Fitting a minibinder to a bacterial pyridoxamine 5'-phosphate oxidase domain protein

How does a small protein cover an oily surface that has charged groups at its edges? Nonpolar side chains favor burial, while charges are costly to take out of water without a partner. That was the problem on a bacterial pyridoxamine 5'-phosphate oxidase N-terminal domain-containing protein, where the site combined a largely hydrophobic helix with arginines, a lysine, and neighboring strands and loops.

The target sequence was: MSVAELDRHRYLCLATVRRNGSEVRTPVWFASADGKLYVFSAGNSGKVKRLRHSSRARVAPCDARGGVRGDWREVTARVVTDRRLIERAHDALRAKYGWQLRILDLFARLAGRIERRAWIEIE

The starting minibinder, 64 residues long, was: MKLSAKEIAERAAEELREEGLSDVYVYYFRKNGKDFFFVYFNGKEDKDFAYAFGRQIAELLEED

Structure prediction before any mutation:
């Protein structure tokens, strides 16, 4: 399934790997930009900690509750820190999710957590 | 002093009303290790969004 075809789905299930090799599956919000997928997460989340250990991951389209709706794709997922890249990724998410992301960003601002976000590039 | 999830939801609702989104109500609570999230928008409940949003908010508000 191509990046463009994945982006037609509302949610993505991201499987990240523990040190012992087991997977943890988490449904995430995502958007495509420049032929790649972008996700944000809390910087202290388990998925971010796991990606710092191993960039190997799998993705599949899913419903809001994580029910998988398609085939898994092997990918590389890495945390990115380039501010211009993050801005482009954030813009793509705003375009895809609209007011839903605006409300989430408002919550993050009020909680003082905007700067604690980690941004994940998937290819 | 950190704001509680309830206080954040209340302030968010106030800001949304000031921006003209008066029919958005966002309520979050955590019970028995599960996150519950209610979103009421323009007279309609969107349960799938409430679940997806609640998951994101729970992660956002979780301490290290």
């Amino acid at each position: 399934m191509s990046v463009a075809e994945l982006d037609r789905h509302r949610y993505l299930c991201l499987a990240t790997v523990r040190r012992n090799g087991s997977e943890v599956r988490t449904p995430v919000w995502f958007a495509s930009a420049d032929g790649k997928l972008y996700v944000f997460s809390a910087g202290n989340s388990g998925k971010v900690k796991r990606l710092r250990h191993s960039s190997r991951a799998r993705v599949a389209p899913c419903d809001a509750r994580g029910g998988v709706r398609g085939d898994w794709r092997e990918v590389t997922a890495r945390v990115v820190t380039d501010r211009r890249l993050i801005e482009r990724a954030h813009d793509a998410l705003r375009a895809k999710y609209g007011w839903q992301l605006r409300i989430l960003d408002l919550f993050a601002r009020l909680a003082g957590r905007i700067e604690r976000r980690a941004w994940i590039e998937i290819e | 002093m950190k704001l509680s999830a309830k206080e954040i939801a209340e302030r968010a609702a106030e800001e949304l009303r000031e921006e003209g989104l008066s029919d958005v109500y966002v309520y979050y609570f955590r019970k028995n290790g599960k996150d519950f999230f209610f979103v009421y928008f323009n007279g309609k409940e969107d349960k799938d969004f409430a679940y997806a949003f609640g998951r994101q908010i729970a992660e956002l508000l979780e301490e290290d």

All structures were computed rather than measured, so every effect on binding is a prediction. The binder met the target mainly through two helices. Each variant carried replacements in the binder and was compared with the baseline, the best design up to that point.

With p.Asp48Glu, in the second helix, the design ranked about level with the baseline. The aspartate had touched target Ala64 and formed a salt bridge with Arg65. The longer glutamate kept the alanine contact, lost the bridge and approached the like charge of target Asp63, at no evident cost. It was not kept.

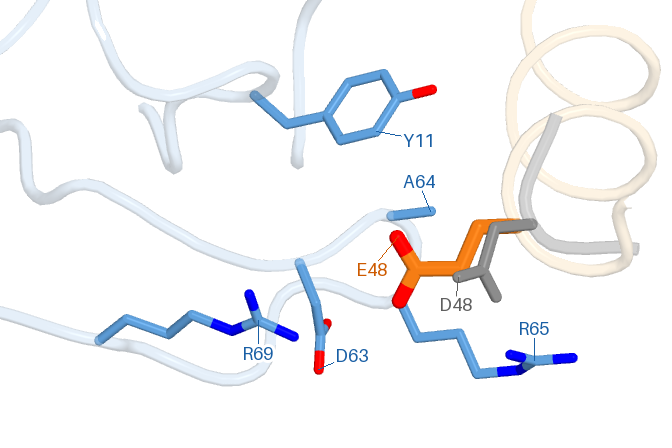
The p.Asp48Glu site, with the old side chain gray, the new one orange, and target residues including Asp63, Ala64 and Arg65 blue. Throughout, dashed lines are the polar contacts of just the one model drawn; a bond that most other predictions lack is treated as absent in the text.

The pair p.Ala9Val and p.Glu59Leu ranked worse. Binder Glu59 had hydrogen-bonded to target Ser41 and the Ala42 backbone and paired with Lys47, none of which a leucine side chain can do. That was a plausible cause, but the variant could not be placed reliably on the target, leaving its contacts unknown.

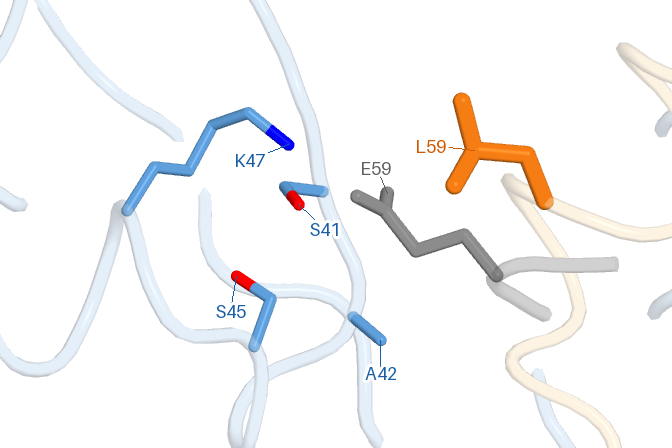
The p.Glu59Leu site with target Ser41, Ala42, Ser45 and Lys47.

In the first helix, p.Ala9Ile left the ranking essentially unchanged. Isoleucine rested against target Phe107, which alanine had only grazed, while the backbone hydrogen bond from binder Glu62 to target Arg113 disappeared. The starting design remained the baseline.

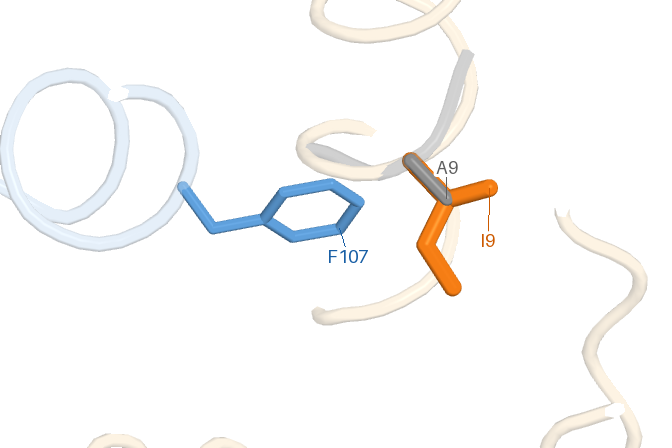
The p.Ala9Ile replacement beside target Phe107.

Combining p.Val24Tyr and p.Asp64Gln, both in binder loops, gave no clear predicted gain or loss. Tyrosine made fuller contact with target Ile103, and glutamine stayed against target Asn44 without the aspartate's hydrogen bond. The effects may have cancelled, or both may have been small.

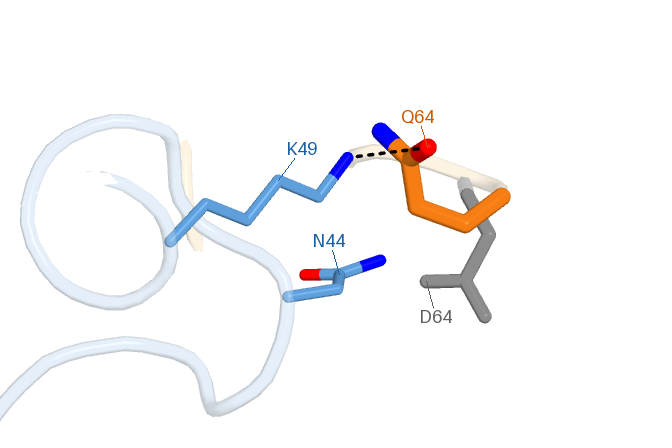
The p.Asp64Gln site with target Asn44 and Lys49.

A variant carrying p.Phe53Leu and p.Ile57Leu scored about even with the baseline. Binder Phe53 had spanned target Trp29, Ile103, Leu104 and Phe107, whereas its replacement reached only Leu104. Binder Leu57 kept target Phe107 but let go of Leu104. The thinner contacts did not explain why the ranking held, and neither replacement was retained here.

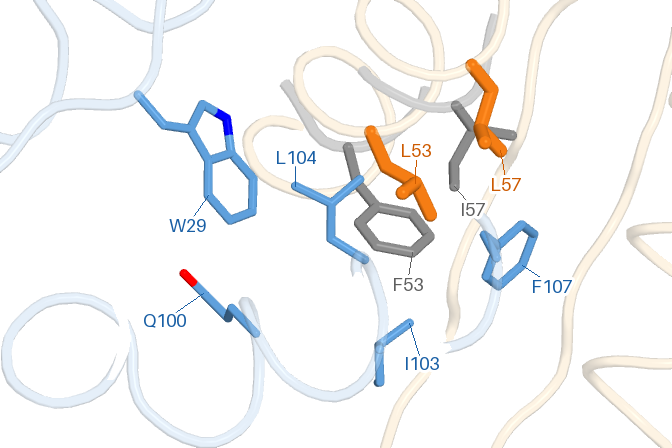
The p.Phe53Leu and p.Ile57Leu replacements with target Trp29, Ile103, Leu104 and Phe107.

The charge reversals p.Lys2Glu and p.Asp64Lys left the modelled interaction about as strong as before. Binder Glu2 turned a like-charge encounter with target Arg113 into a salt bridge. However, binder residue 64 left target Asn44 for Arg113, and binder Glu62 lost its backbone hydrogen bond, perhaps offsetting the new pairing.

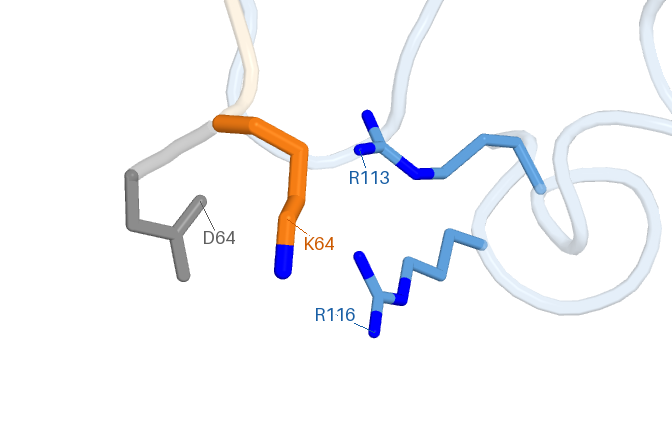
The p.Asp64Lys site with target Arg113 and Arg116, the old binder superimposed on the new pose.

The replacement p.Leu60Glu ranked better and became the baseline. Leucine, near the end of the second helix, had lain against target Phe107, Ala108 and Arg113. Glutamate instead formed a salt bridge with target Arg117, suggesting that an acid suited this positive edge of the hydrophobic patch. Binder Arg55 also gained a hydrogen bond to the target Ala64 backbone, and binder Gln56 reached target Phe40.

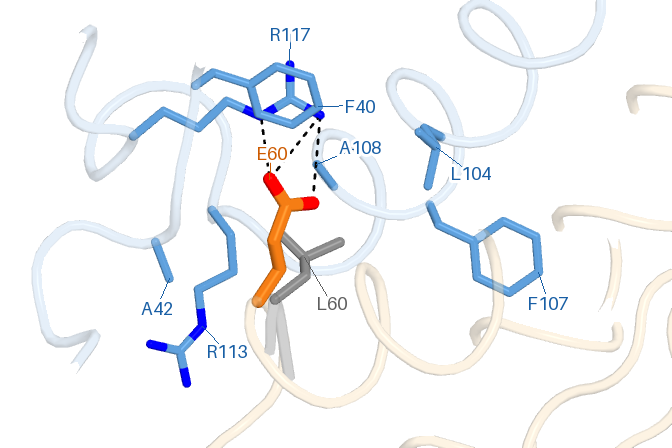
The p.Leu60Glu site with target Phe107, Ala108, Arg113 and Arg117.

On that baseline, p.Gln56Trp brought a predicted loss. Tryptophan kept the glutamine's contacts with target Phe40 and Leu104 and added Trp29. Yet binder Glu59 lost its hydrogen bond to target Ser41, and binder Glu60 its bridge to Arg117. The bulky ring probably fitted at the expense of these polar neighbors.

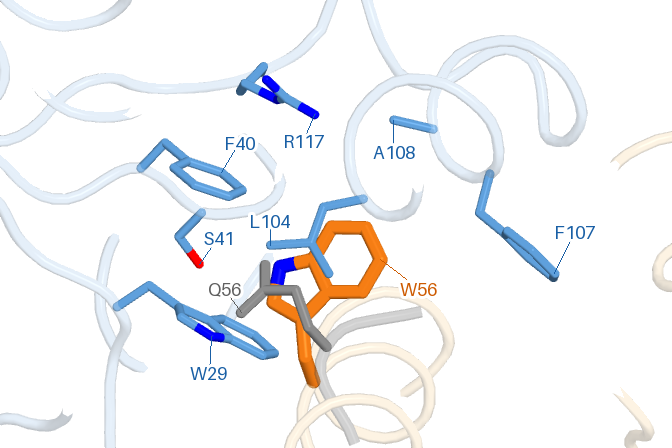
The p.Gln56Trp replacement among target Trp29, Phe40, Ser41, Leu104 and Arg117.

After p.Phe49Val, the ranking hardly moved. Phenylalanine had leaned on target Trp29 and Gln100, while valine scarcely reached the surface. Binder Phe53 picked up those same target residues, which may have compensated. Phenylalanine stayed in the baseline.

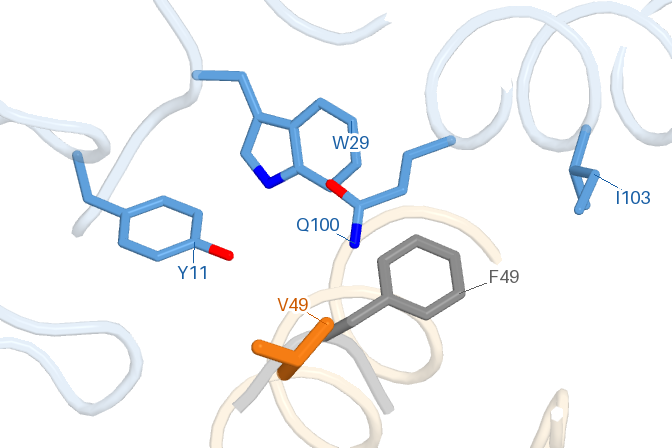
The p.Phe49Val site with target Tyr11, Trp29, Gln100 and Ile103.

With p.Glu15Phe, the modelled interaction got weaker. The ring still touched target Leu106 but could not replace the glutamate's salt bridge to Arg109, and binder Ala12 and Leu16 both lost contact with Leu106. Glutamate seemed to serve this boundary well, offering carbon atoms to the leucine and a charge to the arginine.

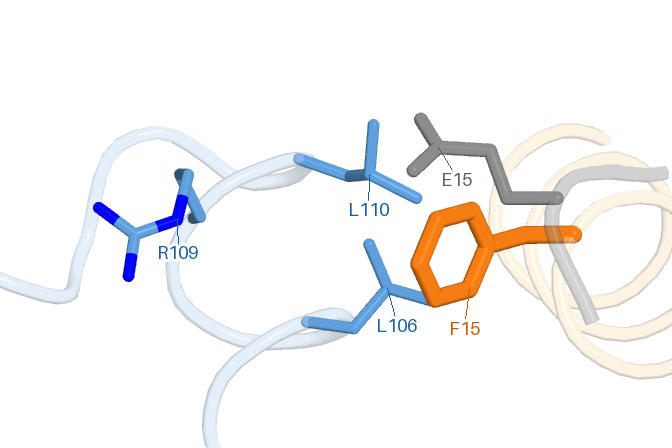
The p.Glu15Phe replacement beside target Leu106, Arg109 and Leu110.

Together, p.Asp48Glu and p.Arg55Met scored above the baseline, and both were carried forward. Binder Glu48 added contact with target Tyr11 and a hydrogen bond to the Ala64 backbone. Binder Arg55 had bonded to that backbone and touched target Pro27, but methionine found no lasting partner. Since p.Asp48Glu alone had been neutral in the starting design, the benefit may have depended on Met55 or on the altered background.

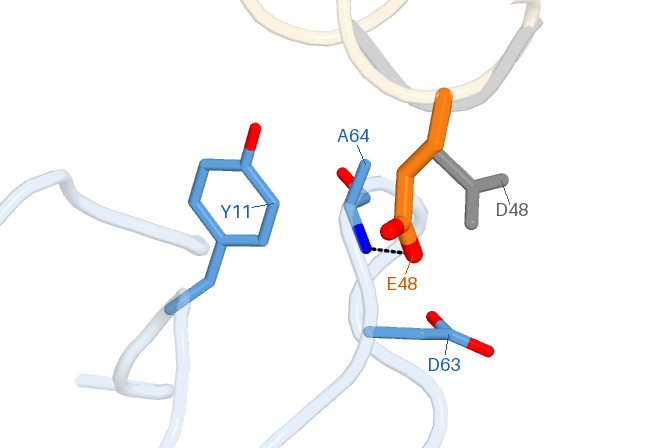
The p.Asp48Glu site with target Tyr11, Asp63 and Ala64.

The replacements p.Glu19Met and p.Phe53Leu produced a large predicted gain and set a new baseline. Binder residue 19 traded a salt bridge with target Arg102 for contact with Trp99, whose broad ring is a natural partner for methionine. Binder Leu53 kept target Ile103 and Leu104 and exchanged Phe107 for Trp29. Nearby, binder Phe49 gained contact with target Ile103 and a backbone hydrogen bond to Gln100. The helices may have seated more snugly, though neither replacement could be credited alone.

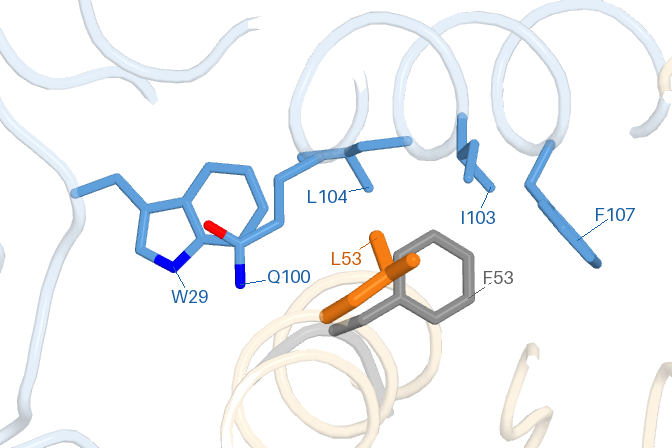
The p.Phe53Leu replacement among target Trp29, Gln100, Ile103, Leu104 and Phe107.

The p.Leu61Asp variant ranked far worse. Leucine had covered target Ala111 and made a backbone hydrogen bond to Arg113. Aspartate gave these up for a salt bridge with that arginine, and hydrogen bonds to target Gln100 and Ser41 vanished further along the helix. A new charge pair apparently could not make up for an unsettled fit.

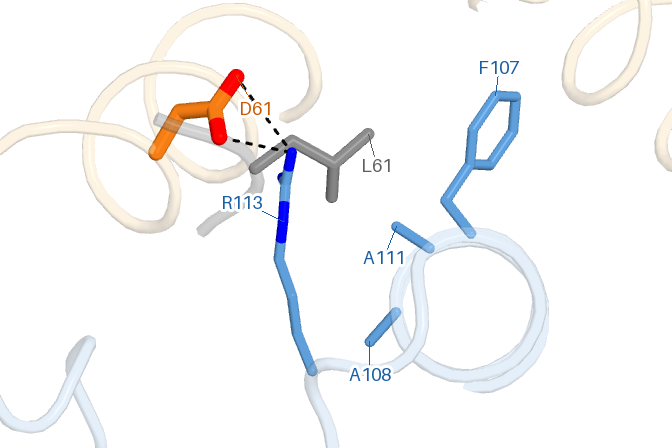
The p.Leu61Asp site with target Phe107, Ala108, Ala111 and Arg113.

Introducing p.Ala52Trp with p.Asp64Asn made the modelled interaction much weaker. Alanine had touched only target Tyr11, whereas tryptophan also pressed on Pro27, Val28, Trp29 and Ala64. Binder Leu53 lost Trp29, binder Phe49 lost its bond to target Gln100, and the new asparagine only brushed target Asn44. Crowding at position 52 seemed the likelier cause, since earlier variants had tolerated changes to the binder's terminal residue.

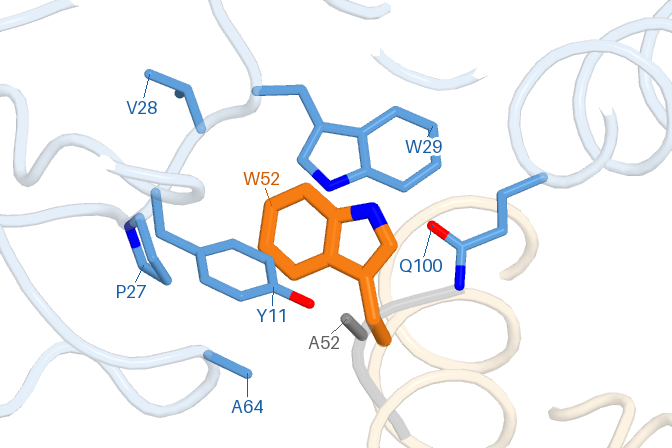
The p.Ala52Trp replacement with target Tyr11, Pro27, Val28, Trp29 and Ala64.

The combination of p.Leu21Val and p.Glu59Lys scored below the baseline. Valine preserved the contact with target Trp99. Lysine found the target Pro27 backbone but gave up the glutamate's links to Ser41 and Lys47. A positive charge near that target lysine was probably unfavorable, and both variants that removed binder Glu59 had now lost ground, each alongside another replacement.

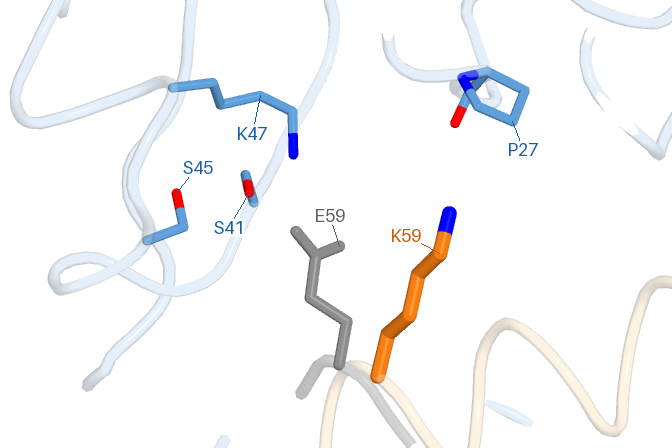
The p.Glu59Lys site with target Pro27, Ser41, Ser45 and Lys47.

For p.Leu21Trp with p.Tyr51Val, the result was a large predicted loss. Both positions kept their target partners, Trp99 for the former and Ala64 and Arg65 for the latter, so their own contacts explained little. The damage may have been indirect, as binder Met19 left Trp99, binder Val39 left target Ile103, and the hydrogen bond to target Gln100 was lost.

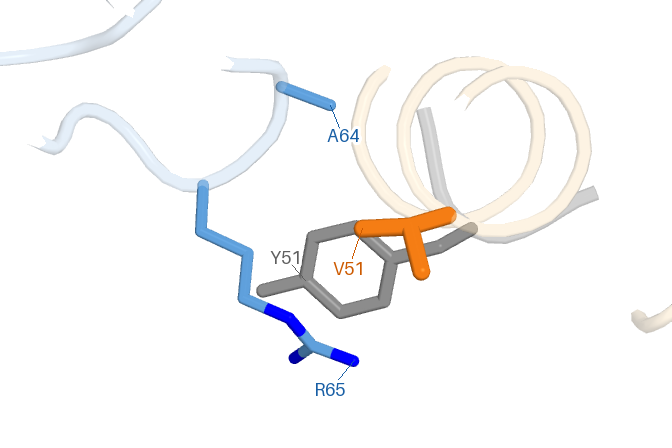
The p.Tyr51Val replacement beside target Ala64 and Arg65.

A variant with p.Met19Gln and p.Tyr51Met ranked worse. The more polar glutamine only skimmed target Trp99, where methionine had rested, and binder Met51 kept target Arg65 but lost Ala64. Either loss of nonpolar contact could have been responsible.

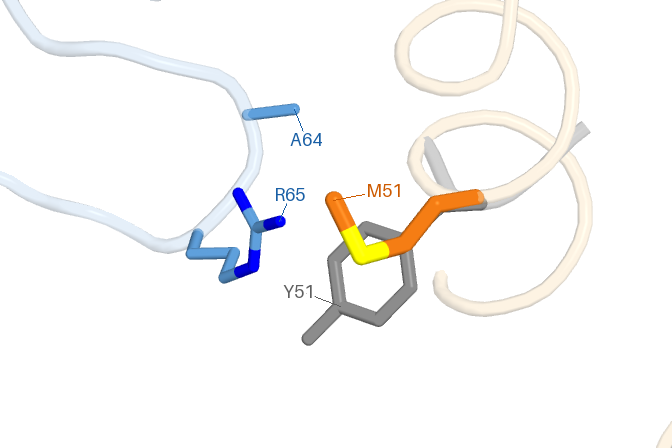
The p.Tyr51Met site with target Ala64 and Arg65.

On its own, p.Ala52Lys scored far below the baseline. Lysine extended beyond target Tyr11 to Trp29 and Ala64, while binder Met19 and Leu21 both came off target Trp99. This isolated the effect of position 52 and suggested that a long, charged side chain among those rings disturbed packing well beyond its own site.

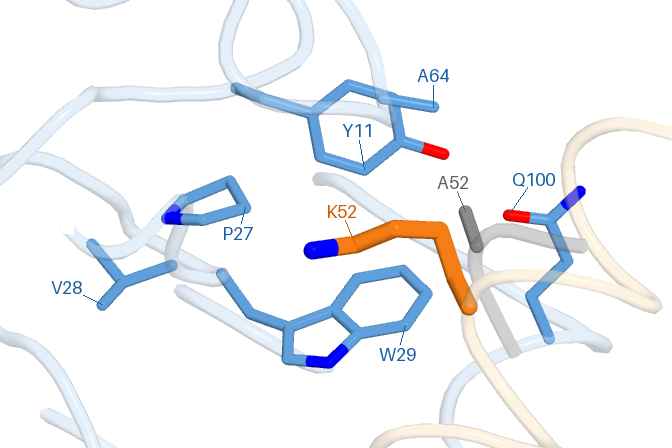
The p.Ala52Lys replacement among target Tyr11, Pro27, Trp29 and Ala64.

Pairing p.Ala52Leu with p.Gln56Tyr greatly weakened the modelled interaction. Leucine added contacts with target Pro27, Trp29 and Ala64, and tyrosine reached target Val28 and Phe40 and hydrogen-bonded to the Trp29 backbone. Meanwhile, binder Glu15 lost its bridge to target Arg109, and binder Phe49 its bond to Gln100. Extra bulk had probably shifted the binder again, though the two contributions could not be separated.

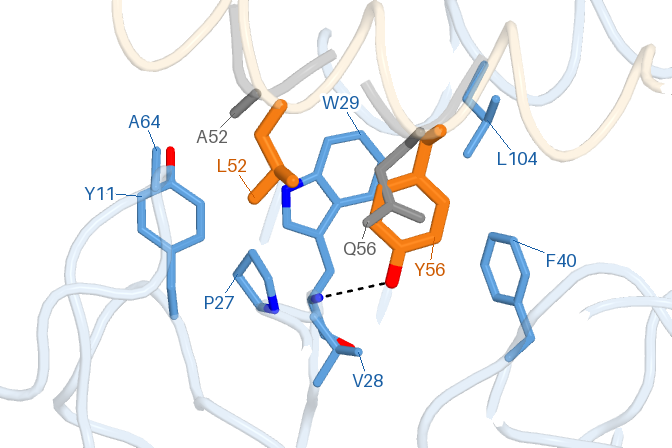
The p.Gln56Tyr and p.Ala52Leu replacements with target Tyr11, Pro27, Val28, Trp29 and Phe40.

The best design overall carried p.Glu19Met, p.Asp48Glu, p.Phe53Leu, p.Arg55Met and p.Leu60Glu. It ranked far better than the start, and its interface was predicted with confidence.

Its sequence was: MKLSAKEIAERAAEELREMGLSDVYVYYFRKNGKDFFFVYFNGKEDKEFAYALGMQIAEELEED

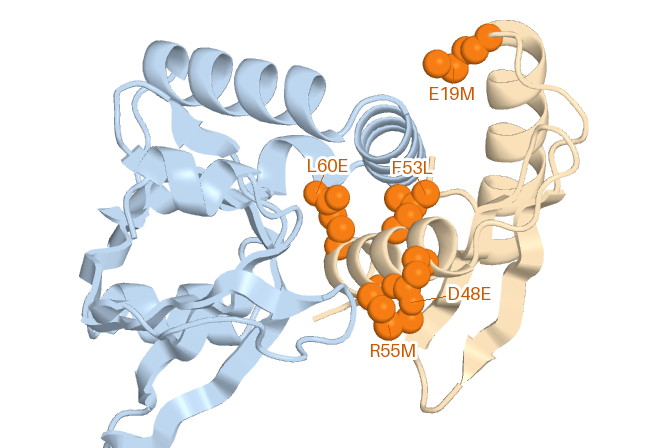
The whole final complex, with the target pale blue, the binder pale orange, and side chains that differ from the start as orange spheres.

The predictions favored a nonpolar face against the target helix running from Trp99 to Ala111. Binder Ile8, Ala12, Leu16, Phe37, Val39, Phe41, Phe49, Leu53, Ile57 and Leu61 supplied much of it, with Met19 and Leu21 against target Trp99. To one side, binder Tyr51 covered target Ala64 and Arg65. Around that face, the models favored acids that could reach the target's positive groups: binder Glu15 for Arg109, Glu59 for Lys47 and neighboring Ser41, and Glu60 for Arg117.

They also favored keeping binder position 52 as small as alanine and position 56 as slim as glutamine. The changes to avoid, on these predictions, were added bulk beside target Trp29 from those positions, an aspartate in place of binder Leu61, and removal of the acids at positions 15 and 59. A side chain that gained contacts for itself often ranked worse when others lost theirs.